The target is an ATP-grasp fold RimK-type domain-containing protein from Candidatus Portnoybacteria.

Target sequence: MNRVIVIGYGALEKAVFWDEPNQGWKCSVCLNTKIQCYKNPPGDLLEFAENVAKKFKAEISFVDVFSTKDGYVLNEINTACSLIIHERISRYNISKKIADYLLSFV

Starting minibinder sequence: MSDDDDVVVLRASPKKLARLRALAARPEDAGGEEDPASSFSAFFPGIEILRGADGKVRLVRLGSDPADEDPEDVRRAERARRRLRRANREAQ

Modelled complex:
Amino acid sequence: MNRVIVIGYGALEKAVFWDEPNQGWKCSVCLNTKIQCYKNPPGDLLEFAENVAKKFKAEISFVDVFSTKDGYVLNEINTACSLIIHERISRYNISKKIADYLLSFV
Amino acid sequence: MSDDDDVVVLRASPKKLARLRALAARPEDAGGEEDPASSFSAFFPGIEILRGADGKVRLVRLGSDPADEDPEDVRRAERARRRLRRANREAQ
């Protein structure tokens, strides 16, 4: 399963993640942290997640997407998630990107 | 100038504004290098962004640590949110 972080309706190319299909996202429990950074995420995955965020009018979201033989399928859209594990794994400052977006309105 | 020109675009205490600006000042490649308490999830557990019918952002409200919450800011943000939702409905 893939997780795409979308801020201001733009997917963060450096903050795309994947994990084992049978494990799911259990970051608060941290029993098995097989979350990995997706080094070269496909552009159509990014576009799919951006379109989902636009459809739901989610300014800041984590978009969880299944890759299937028939294309991408939305699993879940999350609007309140911890960034700590994601920033550690990617070494990318997602908090800065959120702050920049919010400050752009001032 | 209309009466709506003074609608607050960003509702946050001075402490939260300072934290927001500090987060924005960090390098893009600094993720995971600092104290976990300096990440967005540790400062702002929830974010609310409201847009007017024209698509412009009219309110940004940041989630609060209860210890840092100023009741007057909460009331101001709630009133602003209600005004925006009413205006959006009437513009339809």
């Amino acid at each position: 399963m893939n997780r795409v972080i979308v801020i201001g309706y733009g997917a963060l190319e450096k903050a795309v993640f994947w994990d084992e299909p049978n494990q799911g996202w259990k970051c608060s429990v941290c029993l098995n942290t097989k979350i990995q950074c997706y080094k070269n995420p496909p552009g159509d995955l990014l576009e799919f997640a951006e379109n989902v965020a636009k459809k739901f009018k989610a300014e800041i979201s984590f978009v969880d997407v299944f890759s299937t033989k028939d294309g991408y399928v939305l699993n879940e859209i999350n609007t309140a998630c911890s960034l700590i594990i994601h920033e550690r794994i990617s070494r990318y400052n997602i908090s800065k990107k959120i702050a920049d977006y919010l400050l752009s309105f001032v | 100038m209309s009466d709506d020109d003074d609608v607050v675009v960003l509702r946050a205490s001075p402490k939260k504004l300072a934290r927001l600006r500090a987060l924005a000042a960090r390098p893009e490649d600094a993720g995971g290098e600092e104290d976990p308490a300096s990440s967005f999830s540790a400062f702002f557990p929830g974010i609310e962004i409201l847009r007017g019918a024209d698509g412009k952002v009219r309110l940004v409200r940041l989630g609060s640590d209860p210890a840092d919450e100023d009741p007057e800011d909460v009331r101001r943000a709630e009133r602003a949110r209600r005004r925006l939702r009413r205006a959006n409905r009437e513009a339809q």

All structures and outcomes here are computed predictions, not laboratory measurements.

## Design 1: positions 24 and 26

With methionine in place of the binder's Ala24 and phenylalanine in place of Arg26, the modelled interface deteriorates sharply. Ala24, in the first helix, hydrogen-bonds through its backbone to target Lys96, while loop residue Arg26 only grazes target Asn93 and Lys96. The variant cannot be placed reliably on the target. Methionine may crowd a close approach, but either swap could be responsible. The starting design remains the current lead.

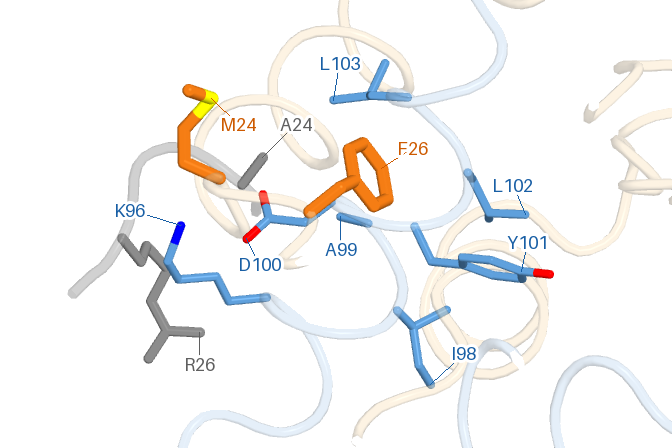
Methionine at 24 and phenylalanine at 26, overlaid on the earlier design's placement near target Lys96, Ala99 and Leu103, with old side chains gray, new ones orange and target residues blue. In every panel, a dashed line is a polar contact in that particular model; a bond that most other predictions lack is treated as absent in the text.

## Design 2: positions 10 and 21

The binder takes methionine in place of Leu10 and asparagine in place of Arg21, and the modelled interface deteriorates. Loop residue Leu10 rests against target Val106, whereas methionine finds no lasting partner. In the first helix, Asn21 touches target Leu103 as arginine does. Binder Ile49 also loses target Leu102, so reduced nonpolar contact is a plausible cause. Neither swap is kept.

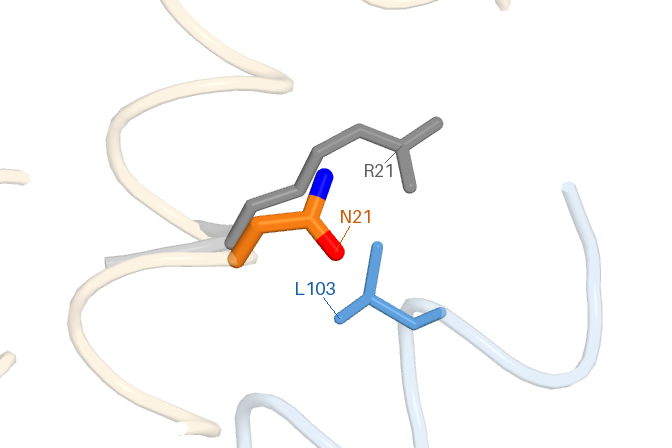
Asparagine in place of Arg21, beside target Leu103.

## Design 3: positions 43 and 87

Valine in place of Phe43 and glutamate in place of Ala87 improve the modelled interface. Neither binder position, one in a loop and the other in the second helix, holds a consistent contact with the target before or after. Nearby, binder Ser39 gains a contact with target Ile84. The loop may settle differently, but the contacts do not show which swap helps. This design becomes the current lead, and both swaps carry forward.

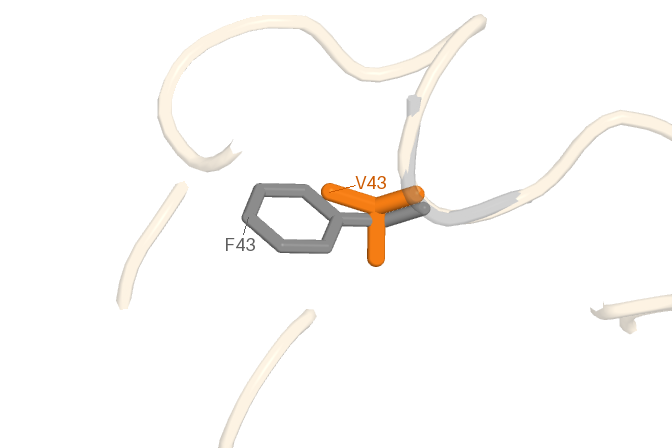
Valine in place of Phe43, with no target residue near enough to show.

## Design 4: positions 49 and 51

Histidine goes in place of Ile49 and valine in place of Arg51, both on the binder's first strand, and the modelled interface deteriorates badly. In the current lead, Ile49 lies against target Glu59 and Leu102, and Arg51 forms a salt bridge with that same glutamate. After the swaps the binder sits differently: both new residues meet target Thr79, the histidine through a backbone hydrogen bond. Binder Ala24, Ser39 and Ser41 lose their packing against target Ala99, Ile84 and Ser82, respectively. Removing a hydrophobic contact and a charge pair together probably unseats the strand. The swaps are dropped.

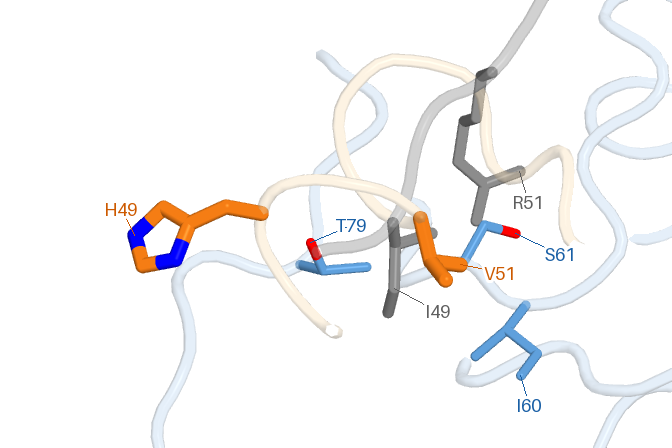
Histidine at 49 and valine at 51 near target Ile60, Ser61 and Thr79, with the old binder overlaid on the new placement.

## Design 5: positions 47 and 49

Leucine in place of Ile47, together with lysine in place of Ile49, brings a large deterioration in the modelled interface. Both of these strand isoleucines cover target Leu102, with the first also reaching target Ile60 and the second Glu59. No dependable complex emerges for the variant. Although lysine could in principle pair with the glutamate, its charge may be poorly suited to the neighboring hydrophobic patch. Leucine's different branching could also matter. The current lead stands.

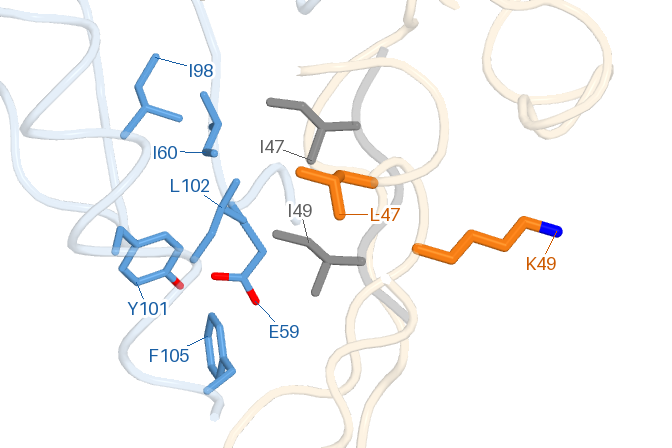
Leucine at 47 and lysine at 49, with target residues including Glu59, Ile60 and Leu102.

## Design 6: positions 20 and 28

This design has serine in place of Leu20 and valine in place of Glu28, and its modelled interface deteriorates severely. Leu20, on the binder's first helix, nestles among target Ala99, Leu102 and Leu103. Loop residue Glu28 touches target Tyr92 and Lys96, shares a backbone hydrogen bond with Asn93 and forms a salt bridge with Lys97. The variant's position is too uncertain to assign contacts. Serine offers little nonpolar surface and valine has no charge, so two anchors are probably weakened at once. Both swaps are discarded.

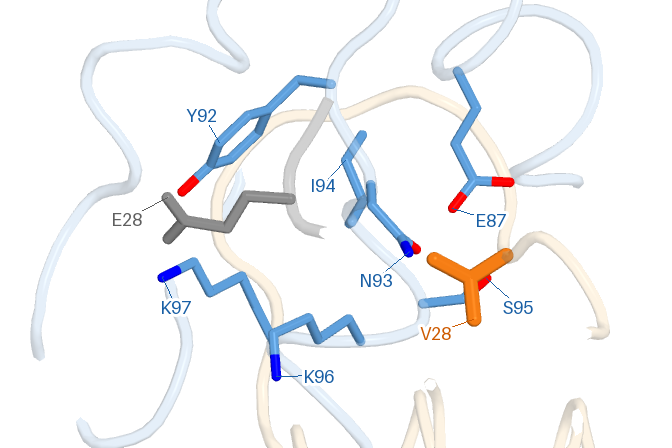
Valine in place of Glu28, overlaid on the earlier design's placement near target Tyr92, Asn93, Lys96 and Lys97.

## Design 7: positions 20 and 29

With tyrosine in place of Leu20 and asparagine in place of Asp29, the modelled interface deteriorates steeply. Binder Leu20 fits against target Ala99, Leu102 and Leu103, while loop residue Asp29 merely brushes target Arg91. The variant has no trustworthy placement. A bulky ring with a polar tip may not fit where leucine does, though the lost negative charge cannot be ruled out. The current lead is unchanged.

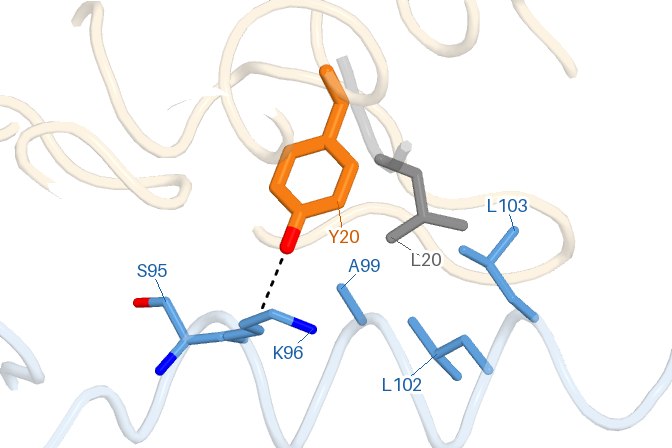
Tyrosine in place of Leu20, near target Ala99, Leu102 and Leu103.

## Design 8: positions 24 and 39

The swaps are leucine in place of Ala24 and histidine in place of Ser39, and the modelled interface deteriorates greatly. In the current lead, Ala24 sits against target Ala99 and makes its backbone hydrogen bond to Lys96, while loop residue Ser39 touches target Ile84. With both enlarged, the prediction gives no reliable arrangement, which suggests limited room at one or both sites. Neither swap carries forward.

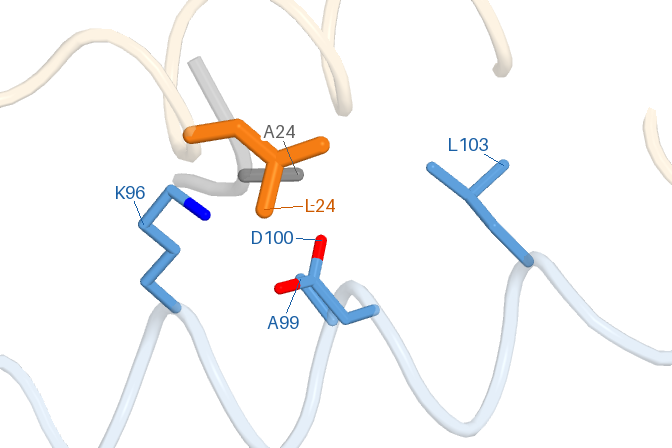
Leucine in place of Ala24, near target Lys96, Ala99, Asp100 and Leu103.

## Design 9: positions 38 and 61

Alanine in place of Ser38 and phenylalanine in place of Arg61 leave the modelled interface about level. Binder loop position 38 skims target Glu87 and Ser95 with either side chain, and position 61, on the second strand, has no regular target partner in either form. Binder Ile49 adds contacts with target Tyr101 and Phe105, without a clear overall benefit. The swaps are not adopted.

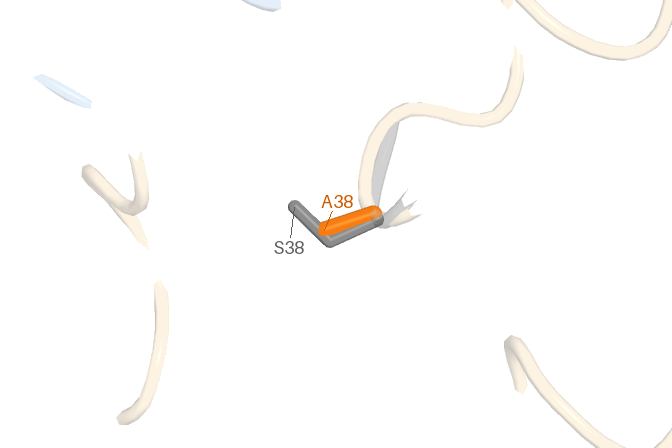
Alanine in place of Ser38, with no target residue within drawing range.

## Design 10: positions 21 and 51

When the binder carries lysine in place of Arg21 and isoleucine in place of Arg51, the modelled interface deteriorates sharply. Arg21 leans on target Leu103, and Arg51 pairs with target Glu59. The variant cannot be positioned with any certainty. Lysine preserves the charge at 21, whereas isoleucine cannot form the salt bridge, making position 51 the likelier, though unproven, cause. The current lead stays.

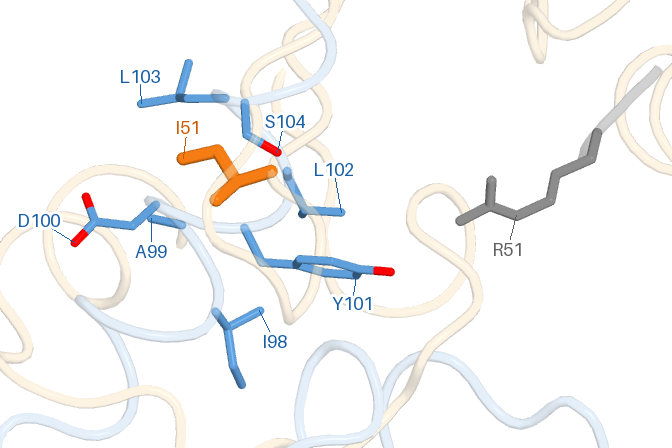
Isoleucine in place of Arg51, overlaid on the earlier design's placement, with target residues including Tyr101 and Leu102.

## Design 11: positions 40 and 49

Glycine in place of Phe40 and glutamate in place of Ile49 cause a severe deterioration of the modelled interface. Binder loop residue Phe40 covers target Ser95, Ile98 and Leu102, and its backbone hydrogen-bonds to that serine. Binder Ile49 meets target Glu59 and Leu102. No credible complex is predicted after the swaps. Glycine removes the hydrophobic side chain and glutamate may be repelled by target Glu59, so both could contribute. Neither is retained.

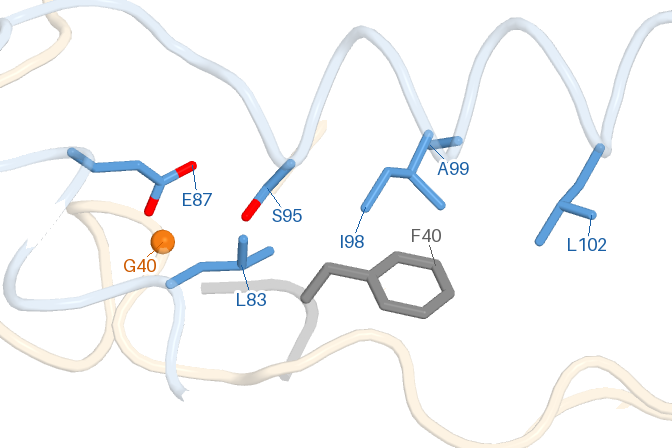
Glycine in place of Phe40, overlaid on the earlier design's placement near target Ser95, Ile98 and Leu102.

## Design 12: positions 31 and 49

With tryptophan in place of Gly31 and tyrosine in place of Ile49, the modelled interface deteriorates. Binder loop residue Gly31 shares a backbone hydrogen bond with target Arg91. Tryptophan instead spreads over target Glu87, Arg88, Arg91, Tyr92 and Asn93, while binder Tyr49 keeps target Glu59 but loses Leu102.

The binder moves, gaining hydrogen bonds from its Gly32 backbone to target Glu87 and Arg88, and a contact from its Phe44 to target Ile98. However, its Ala24 leaves target Ala99, and its Glu28 loses target Tyr92 and the backbone bond to Asn93. The new contacts apparently do not make up for those displaced, and the current lead holds.

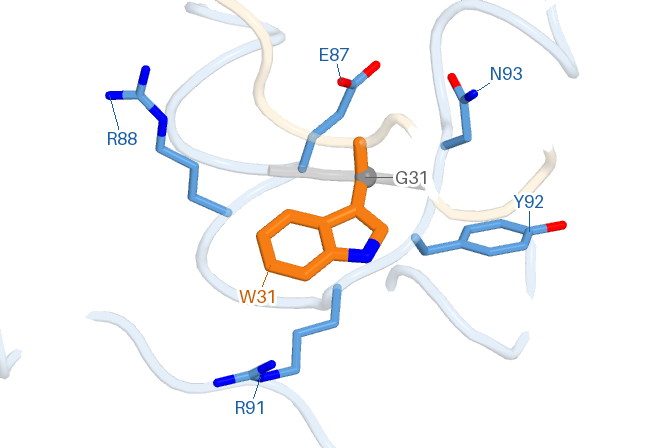
Tryptophan in place of Gly31, beside target Glu87, Arg88, Arg91, Tyr92 and Asn93.

## Design 13: positions 9 and 39

Two binder loop swaps, glutamate in place of Val9 and alanine in place of Ser39, make the modelled interface deteriorate heavily. Local contacts do not explain this: position 9 has no stable target partner either way, and Ala39 still touches target Ile84. Elsewhere, binder Leu23, Phe44 and Ile49 gain target Ser95, Ile98 and Phe105, respectively. The losses may matter more: binder Ala24 parts from target Ala99, and the backbone hydrogen bonds from binder Gly32 and Phe40 to target Glu87 and Ser95 disappear. The swaps are set aside.

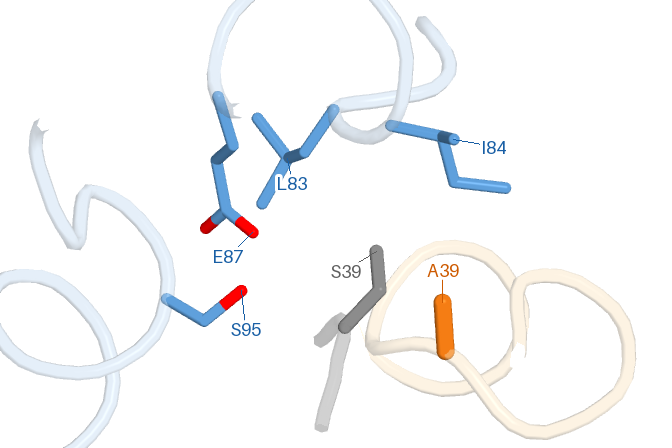
Alanine in place of Ser39, near target Leu83, Ile84, Glu87 and Ser95.

## Design 14: positions 12 and 40

The binder takes proline in place of Ala12 and isoleucine in place of Phe40, and the modelled interface improves. In its loop, Pro12 lightly brushes target Val106, where alanine has no lasting contact. Ile40 keeps the backbone hydrogen bond to target Ser95 and the packing against Ser95 and Ile98, while trading Leu102 for Ala99. Binder Leu17 gains target Val106, and binder Ile49 gains target Tyr101.

An aromatic ring is evidently not required at 40. Isoleucine may fit the target helix well, and proline may stiffen its loop, but their effects cannot be separated. Both swaps enter the current lead.

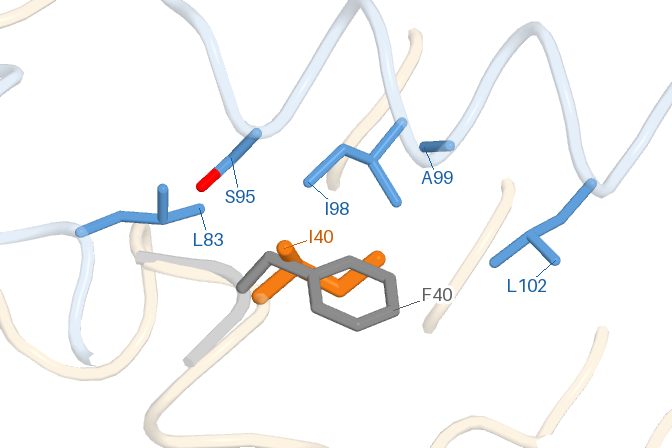
Isoleucine in place of Phe40, near target Leu83, Ser95, Ile98, Ala99 and Leu102.

## Design 15: positions 31 and 39

Methionine goes in place of Gly31 and leucine in place of Ser39, and the modelled interface deteriorates badly. In the current lead, Gly31 only skims target Glu87 and Arg91 through Asn93, whereas methionine lies against Arg91. Binder position 39 leaves target Ile84 for Leu83 and Ser95. As the binder repositions, its Ile40 and Leu62 gain target Leu83 and Leu102, but its Leu17 loses target Val106. The backbone hydrogen bonds from binder Gly32 and Ile40 also break, suggesting that the swaps disturb the loop's shape. Neither is kept.

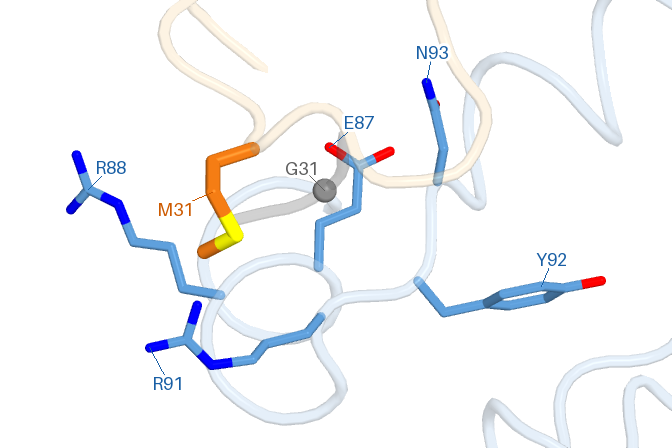
Methionine in place of Gly31, with target residues including Glu87, Arg91 and Asn93.

## Design 16: positions 20 and 31

With methionine in place of Leu20 and lysine in place of Gly31, the modelled interface deteriorates steeply. Binder Met20 retains target Leu102 and Leu103 but misses Ala99. Where glycine makes only glancing contact, Lys31 presses against target Glu87 and brings its positive charge near target Arg88, a likely source of repulsion.

The binder settles differently: its Ser38 forms a backbone hydrogen bond with target Leu83, and its Ser39 and Ile40 reach target Ala80 and Ile60. Meanwhile, its Gly32 loses the backbone bond to target Glu87, and its Ile40 loses both bond and packing with target Ser95. The current lead remains.

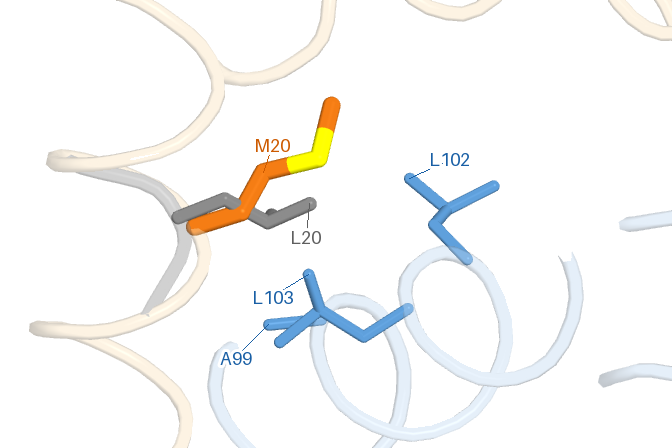
Methionine in place of Leu20, beside target Ala99, Leu102 and Leu103.

## What the predictions favor

Design 14 is the best overall, carrying Pro12, Ile40, Val43 and Glu87. Its modelled interface is confidently predicted and greatly improved over the start.

Final sequence: MSDDDDVVVLRPSPKKLARLRALAARPEDAGGEEDPASSISAVFPGIEILRGADGKVRLVRLGSDPADEDPEDVRRAERARRRLRRENREAQ

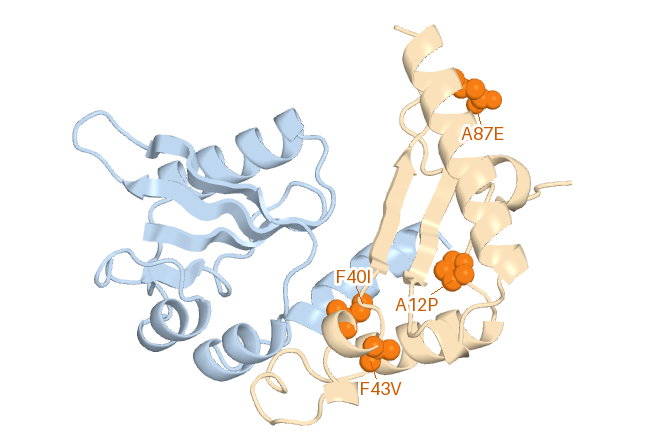
The whole final complex, with the target pale blue, the binder pale orange and side chains that differ from the start as orange spheres.

The predictions favor medium-sized aliphatic side chains against the target's C-terminal helix and tail, around Ile98, Ala99, Leu102, Leu103, Phe105 and Val106. Binder Leu20, Ile40, Ile47 and Ile49 carry this surface, supported by Leu17, Arg21, Val57 and Val60. At its edges, the predictions favor complementary charges: binder Glu28 with target Lys97, and binder Arg51 with target Glu59. They also favor small residues at binder positions 24, 31 and 39, and a loop shape that preserves the hydrogen bonds to target Leu83, Glu87, Asn93 and Ser95. Serine is the safest choice at 39, since even alanine appears in a much poorer design.

Because every swap comes paired with another, preferences at single positions remain inferences. Within that limit, the predictions argue against replacing binder Leu20, putting polar or charged groups at 49, stripping the side chain from 40, removing either salt bridge, or adding bulk at 24, 31 or 39.